Scientist: The target is an anti-anti-sigma regulatory factor from Oscillatoriales, and the binder is a nanobody.

Target sequence: MTSSQAIRQPIVFQPQAGLDEATLSTIEQAVAQCDRGTLFAIDMSQVEMIDSPGLFTLVSALRTAREHGSRLAIYHLKSPVRVIFEITQLDRLFEIFDTQEAAIAAIAPELSSSNTNSDLAAA

Starting design: EVQLVESGGGLVQPGRSLTLSCAASGFTVSDALVGWYRQAPGKQRELVAAIFLGLLLLADSVKGRFTISRDNAKNSIYLQMNSLRPEDTALYYCAADTDGDDRSYWGQGTQVTVSS

Modelled complex:
Amino acid sequence: MTSSQAIRQPIVFQPQAGLDEATLSTIEQAVAQCDRGTLFAIDMSQVEMIDSPGLFTLVSALRTAREHGSRLAIYHLKSPVRVIFEITQLDRLFEIFDTQEAAIAAIAPELSSSNTNSDLAAA
Amino acid sequence: EVQLVESGGGLVQPGRSLTLSCAASGFTVSDALVGWYRQAPGKQRELVAAIFLGLLLLADSVKGRFTISRDNAKNSIYLQMNSLRPEDTALYYCAADTDGDDRSYWGQGTQVTVSS
Repeated sequence: MTSSQAIRQPIVFQPQAGLDEATLSTIEQAVAQCDRGTLFAIDMSQVEMIDSPGLFTLVSALRTAREHGSRLAIYHLKSPVRVIFEITQLDRLFEIFDTQEAAIAAIAPELSSSNTNSDLAAA
Repeated sequence: EVQLVESGGGLVQPGRSLTLSCAASGFTVSDALVGWYRQAPGKQRELVAAIFLGLLLLADSVKGRFTISRDNAKNSIYLQMNSLRPEDTALYYCAADTDGDDRSYWGQGTQVTVSS
């Protein structure tokens, strides 16, 4: 087996307003269909606030990804949401990044080295 | 070695209460995200409750009836289940996530059956 056959594309979810049961169901379905070791990511750029059901969704998504042998990253947290992560200290448990590129560089560097698309902007 | 051992399950009548315990070893529960999951026959495993530092999370279906708590001295997590209903019947698992490891750890489960 060669290491190049283990390269996985990141799977990104972008909730449009908040984190709800539909978001969780979508993540669970995607995790079940992907290879172990896949990077899953939640783009939080459109999430203005998070409440207790939203945190429940994130915890559930984290456990689902880990049970499948996969990683879950979160990025583009707006300030109100970032404060909630800091107060709850979930920022110690979740892998949180400023951008998708930072998440890939930290978790799945082989994806960032492929360097053929517009998803690479920094370096 | 990380271990999680659930106890306290059993057969109870609707409307009654039951307390589940989860004894942890190999890690400190106060440093971990620890929770209770349940799996009813023919259904997917679902999160029931979780505790992490000062954060408490509960599934909507159990709010007002279940309480999760932690005893750091005994390195244990508890689920107090009040006003039990037949739909609470499931195999209940304790699970933990630590910040030093990217996997979840699971116990073997304890059965709760709510039936007349």

How does it sit?

Colleague: The structures and the effects on binding are all computed, and none has been tested experimentally. Numbering is sequential along each chain, with no antibody scheme.

The binder's L33 in CDR1, framework L47, and F52, L53, L55, L57 and A59 in CDR2 cover a largely helical, hydrophobic surface: target L55, F56, V59, T88, Q89, L90 and L93. In CDR3, D97 forms salt bridges with target R63 and R66. From the framework, Y37 rests against target R63, while R45 and W106 meet target E67.

Scientist: Does L55H with D97M make the nanobody bind better?

Colleague: No, it is predicted to bind far worse. In the parent, the best design so far, binder L55 lies against target L55, T88 and L90. Histidine is more polar than that leucine, and methionine lacks the charge D97 offers the arginines. Either could matter, but the variant has no reliable pose to inspect.

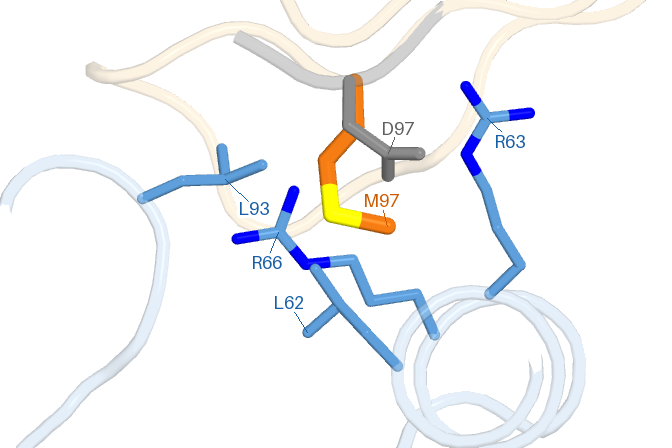
D97M laid onto the parent's pose near target L62, R63, R66 and L93, with the old side chain gray, the new one orange and target residues blue. Throughout, dashed lines are the polar contacts of just the one model drawn; only those that persist from model to model count as bonds in the text.

Scientist: Does the variant with A50P in CDR2 and S104N in CDR3 bind less well than the parent?

Colleague: Yes, far less well, by prediction. A50 only grazes target V59, as S104 does target R63 and R66, and the variant cannot be placed with confidence. Such light contacts explain little. Proline may distort the backbone, but its effect isn't isolated.

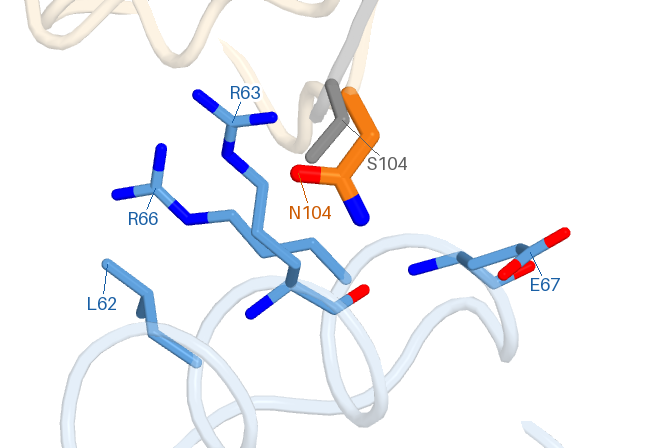
S104N laid onto the parent's pose, with target L62, R63, R66 and E67.

Scientist: I'm tempted to drop D99V, in CDR3. Would I miss a better binder?

Colleague: Yes, keep it: predicted binding is far better, and this becomes the parent. Aspartate hardly reaches target R92 and L93, whereas valine packs against both. A small hydrophobic side chain probably suits the leucine and the arginine's hydrocarbon stem. The gain comes despite a lost backbone hydrogen bond between binder A95 and target R63.

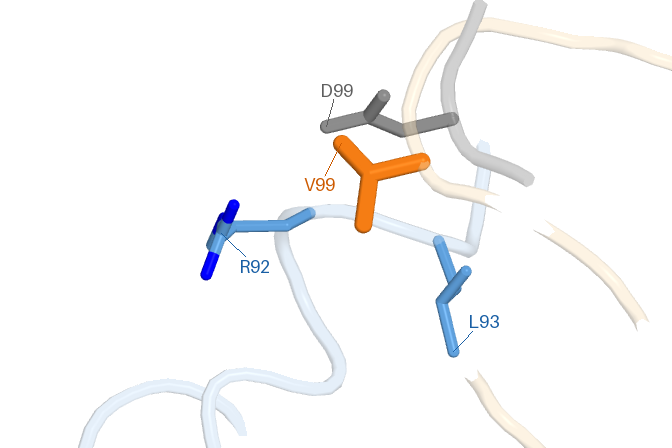
D99V beside target R92 and L93.

Scientist: Could you check whether L58Y in CDR2 with D102Y in CDR3 gives the target a stronger partner?

Colleague: Yes, a stronger one as modelled, so both carry forward. Position 58 just brushes target F56 before and after. D102 scarcely meets target R66, but Y102 lays its broad side chain against target R71 and E95. Binder T98 and R103 also gain backbone hydrogen bonds to target R66, and W106 gains packing on target E67. The contacts point toward Y102, though the edits aren't separated.

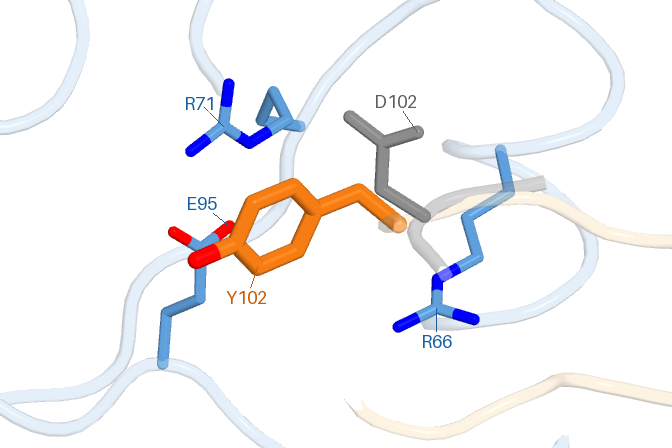
D102Y with target R66, R71 and E95.

Scientist: Quick question: does D97Q improve binding?

Colleague: No, predicted binding falls sharply. D97 bridges to target R63 and R66, and with glutamine no dependable pose emerges. Glutamine can form hydrogen bonds but is neutral, so this single edit suggests that the arginine pair needs a negative charge.

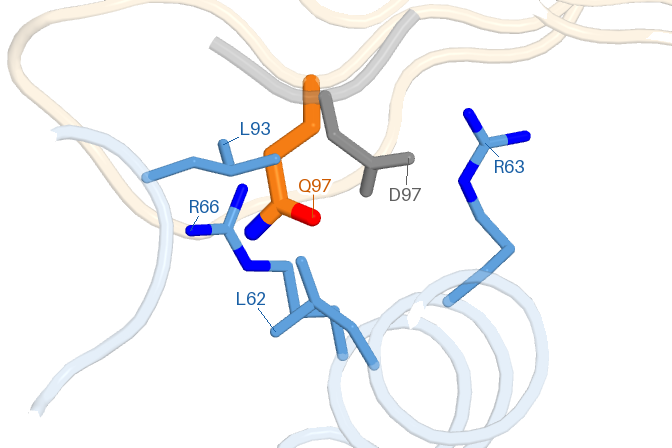
D97Q superimposed on the parent's pose, near target L62, R63, R66 and L93.

Scientist: Does D31W in CDR1, together with D97E, bind less well than the parent?

Colleague: No, it is expected to bind about as well. D31 has no consistent contact, while W31 leans on target R92. E97 keeps the salt bridge to target R63 but not R66, which also loses its hydrogen bond with binder R103. Binder L33, A95 and S104 gain contacts with target R63. A longer acid seems tolerated, but neither edit is adopted here.

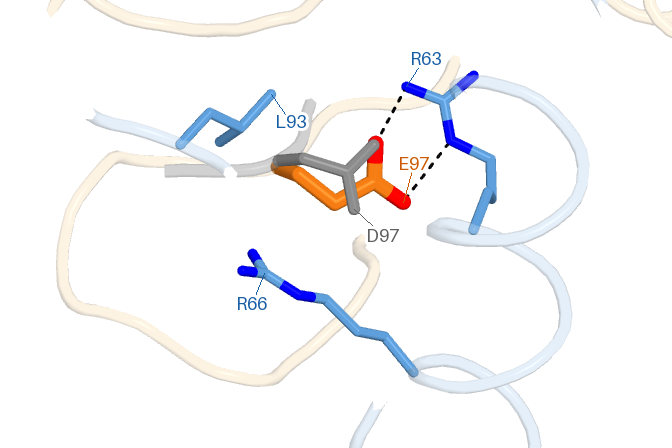
D97E with target R63, R66 and L93.

Scientist: If I drop the CDR2 pair F52T and L57M, am I missing a better binder?

Colleague: No, drop it; computed binding declines. F52 covers target Q89 and L90, and threonine trades that for a hydrogen bond to the backbone of target T88. M57 retains leucine's contacts with target L55, F56 and V59 but loses S52. Binder D97 also loses its bridge to target R66. Reduced packing is a plausible cause, though neither edit can be blamed alone.

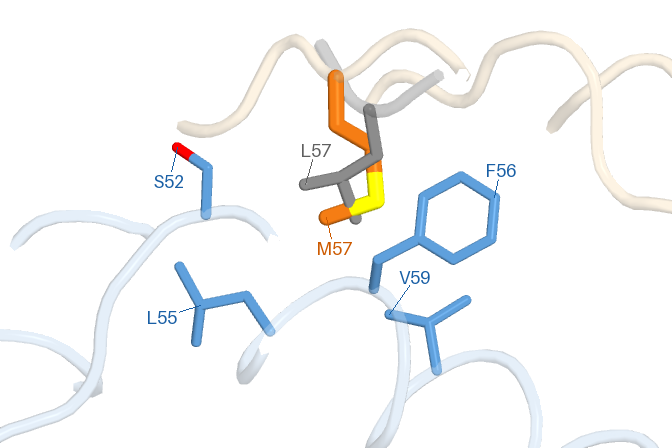
L57M among target S52, L55, F56 and V59.

Scientist: Would A59N with Y102N give the target a stronger partner?

Colleague: No, a roughly equivalent one in the predictions, so the parent stays. N59 sits against target F56 as alanine does. N102 keeps tyrosine's contact with target R71, gives up E95 and hydrogen-bonds to R66. That bond may compensate for the missing ring.

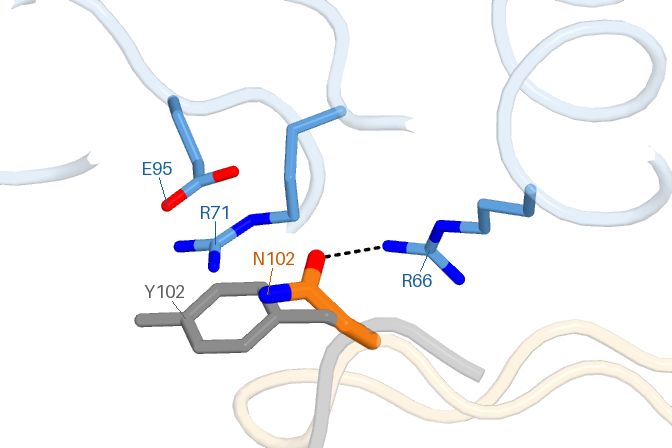
Y102N near target R66, R71 and E95.

Scientist: Do L55T and S104Q make it bind better?

Colleague: No, modelled binding is worse. Binder L55 reaches target L55, T88 and L90, but the shorter threonine reaches only T88. S104 contacts target R63, while Q104 spreads across R63, R66 and E67, with hydrogen bonds to the target backbone. Elsewhere, binder F52 and Y102 gain contacts, and R103 and W106 lose some. The lost hydrophobic cover may outweigh the additions, though the edits aren't separated.

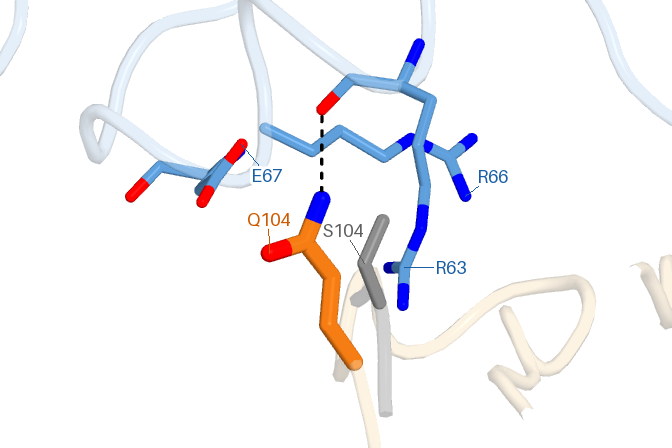
S104Q against target R63, R66 and E67.

Scientist: Does the Y102R variant bind less well than the parent?

Colleague: No, about as well, by prediction, and Y102 stays. Tyrosine rests on target R71 and E95. Arginine forms a salt bridge with E95 but brings its positive charge close to R71, so attraction and repulsion may cancel.

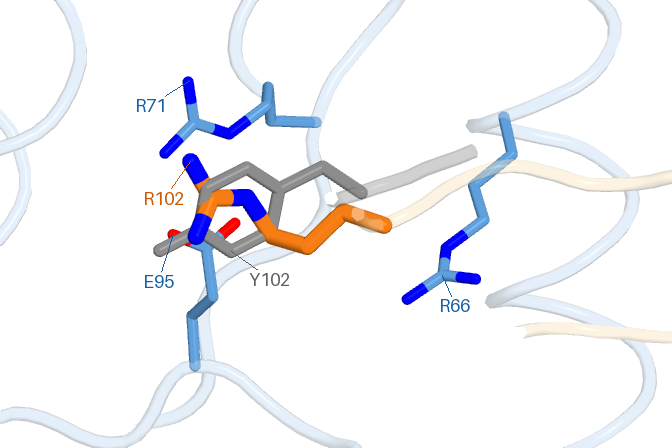
Y102R with target R66, R71 and E95.

Scientist: I'm tempted to leave out Y58I with D97M. Would that cost me a better binder?

Colleague: No, leave it out; predicted binding drops steeply. Y58 only skims target F56, whereas D97 pairs with target R63 and R66. The variant has no trustworthy pose, but given D97Q, losing the acid is the likelier cause.

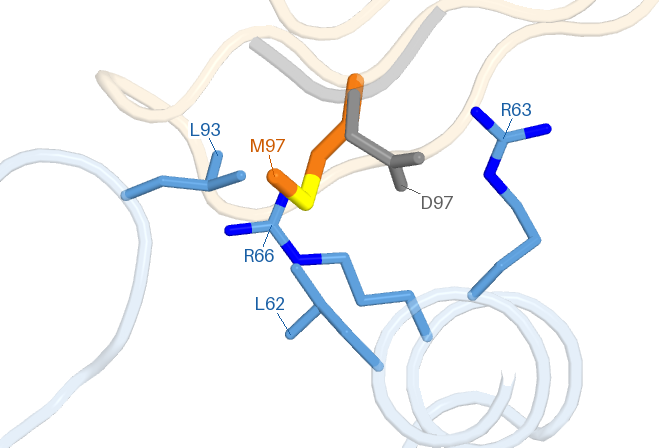
D97M overlaid on the parent's pose, beside target L62, R63, R66 and L93.

Scientist: Could you check whether V34M in CDR1 with D97E makes a stronger partner?

Colleague: Yes, it is predicted to be stronger, and it becomes the parent. Position 34 makes no lasting target contact with either side chain. E97 lies along target R63 and R66 but bridges only to R63, where aspartate bridges to both. Binder R103 loses its backbone hydrogen bond to target R66. These contacts don't explain the gain. Since D97E with D31W changes little, M34 might act within the nanobody, but that is conjecture.

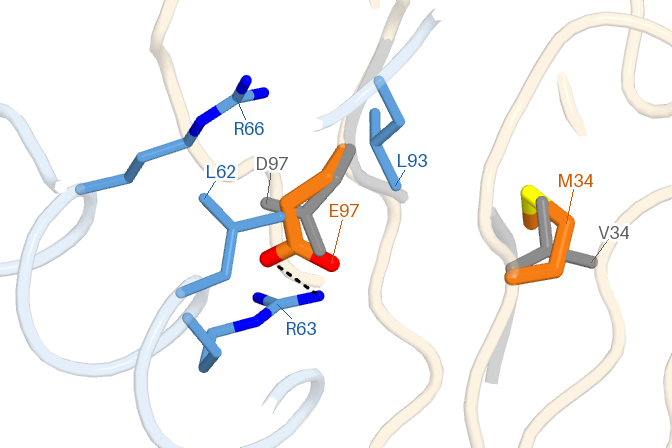
D97E and V34M, with target L62, R63, R66 and L93.

Scientist: Does D101E, in CDR3, improve binding?

Colleague: No, computed binding stays about the same, so the parent stands. D101 is at the fringe of target R66, and E101 makes a backbone hydrogen bond to it. That arginine gains a salt bridge with binder E97 but loses packing from E97 and S104, apparently an even exchange.

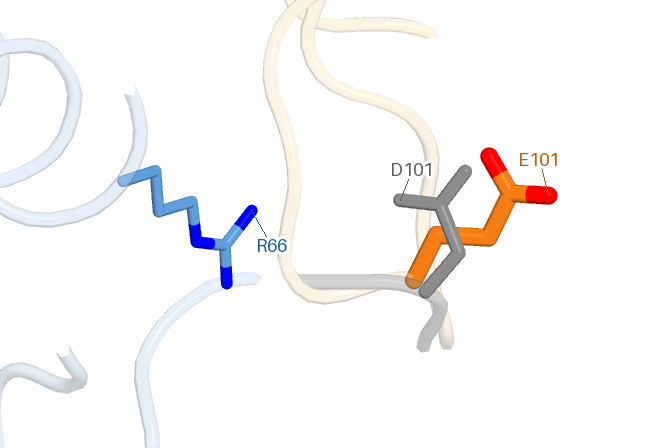
D101E beside target R66.

Scientist: Does E97D with T98I, also in CDR3, bind less well than the parent?

Colleague: No, about as well in the models, and neither edit is kept. Aspartate regains the bridge to target R66 while giving up glutamate's packing on both arginines. Position 98 stays marginal to target R66 and L93, so isoleucine seems to have little to grip.

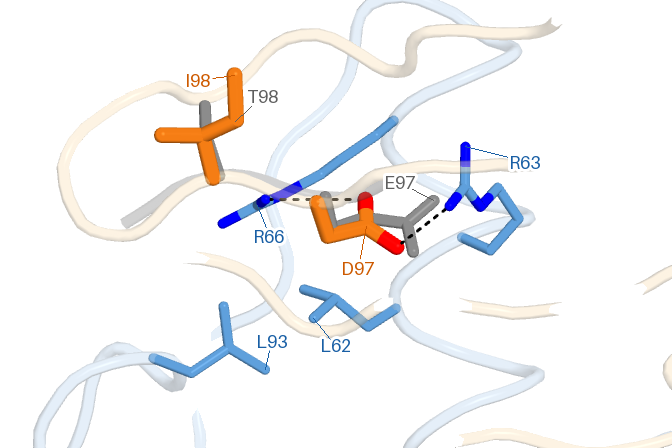
E97D and T98I near target L62, R63, R66 and L93.

Scientist: Suppose I drop E97D with V99P. Would I miss a better binder?

Colleague: No, expected binding is about the same, and the parent is unchanged. D97 again bridges to target R63 and R66. In this parent V99 contacts target R92, while proline reaches L93 too. Binder F52 gains packing on target L93, and S104 loses it on target R66. Another compact nonpolar residue appears acceptable at 99.

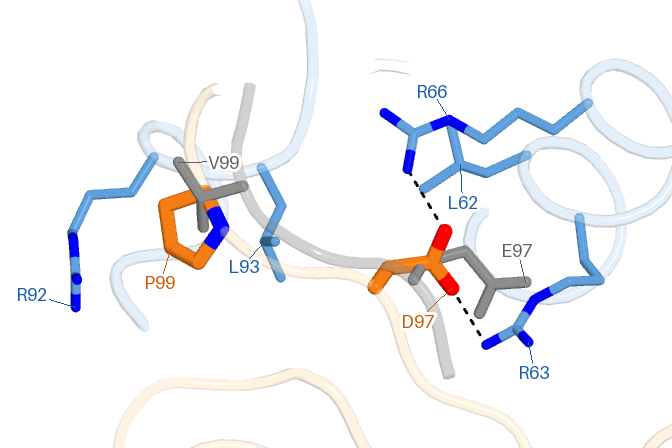
E97D and V99P with target L62, R63, R66, R92 and L93.

Scientist: Would F52R with L55F give the target a stronger partner?

Colleague: No, a weaker one is predicted. R52 keeps phenylalanine's contact with target Q89, bonds to its backbone and reaches L93, but it leaves L90 and sits near the like-charged target R92. Binder F55 retains target T88 and L90 but loses target L55. Repulsion or poorer hydrophobic fit could be responsible, even though binder E97 gains a bridge to target R66.

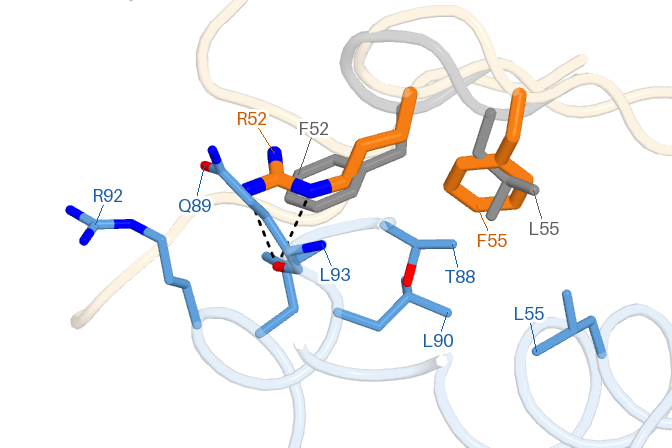
F52R and L55F among target L55, T88, Q89, L90, R92 and L93.

Scientist: Which design ranks best overall?

Colleague: The one carrying V34M, L58Y, D97E, D99V and D102Y. It is predicted to bind far better than the start, and its modelled interface is confident.

Final design: EVQLVESGGGLVQPGRSLTLSCAASGFTVSDALMGWYRQAPGKQRELVAAIFLGLLLYADSVKGRFTISRDNAKNSIYLQMNSLRPEDTALYYCAAETVGDYRSYWGQGTQVTVSS

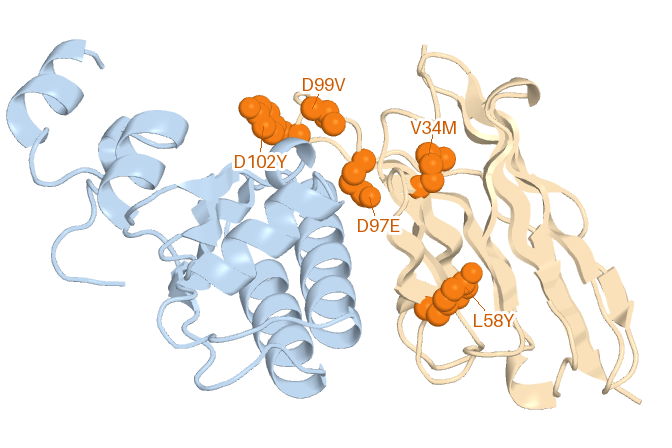
The whole final complex, with the target pale blue, the binder pale orange and the side chains that differ from the start as orange spheres.

Scientist: So what does this target want from a binder?

Colleague: The predictions favor an acid at binder position 97, either aspartate or glutamate, facing target R63 and R66. At 99 they favor a compact nonpolar side chain over aspartate, beside target R92 and L93. Position 102 looks more permissive, with tyrosine, asparagine and arginine faring similarly near target R71 and E95.

They also favor keeping binder F52, L55 and L57 over the hydrophobic surface around target L55, F56, V59 and L90, although that evidence comes from paired edits. On the same basis, avoid small polar or positive residues at binder 52, polar or aromatic replacements at 55, and possibly proline at 50. The clearest predicted thing to avoid is a neutral residue at 97.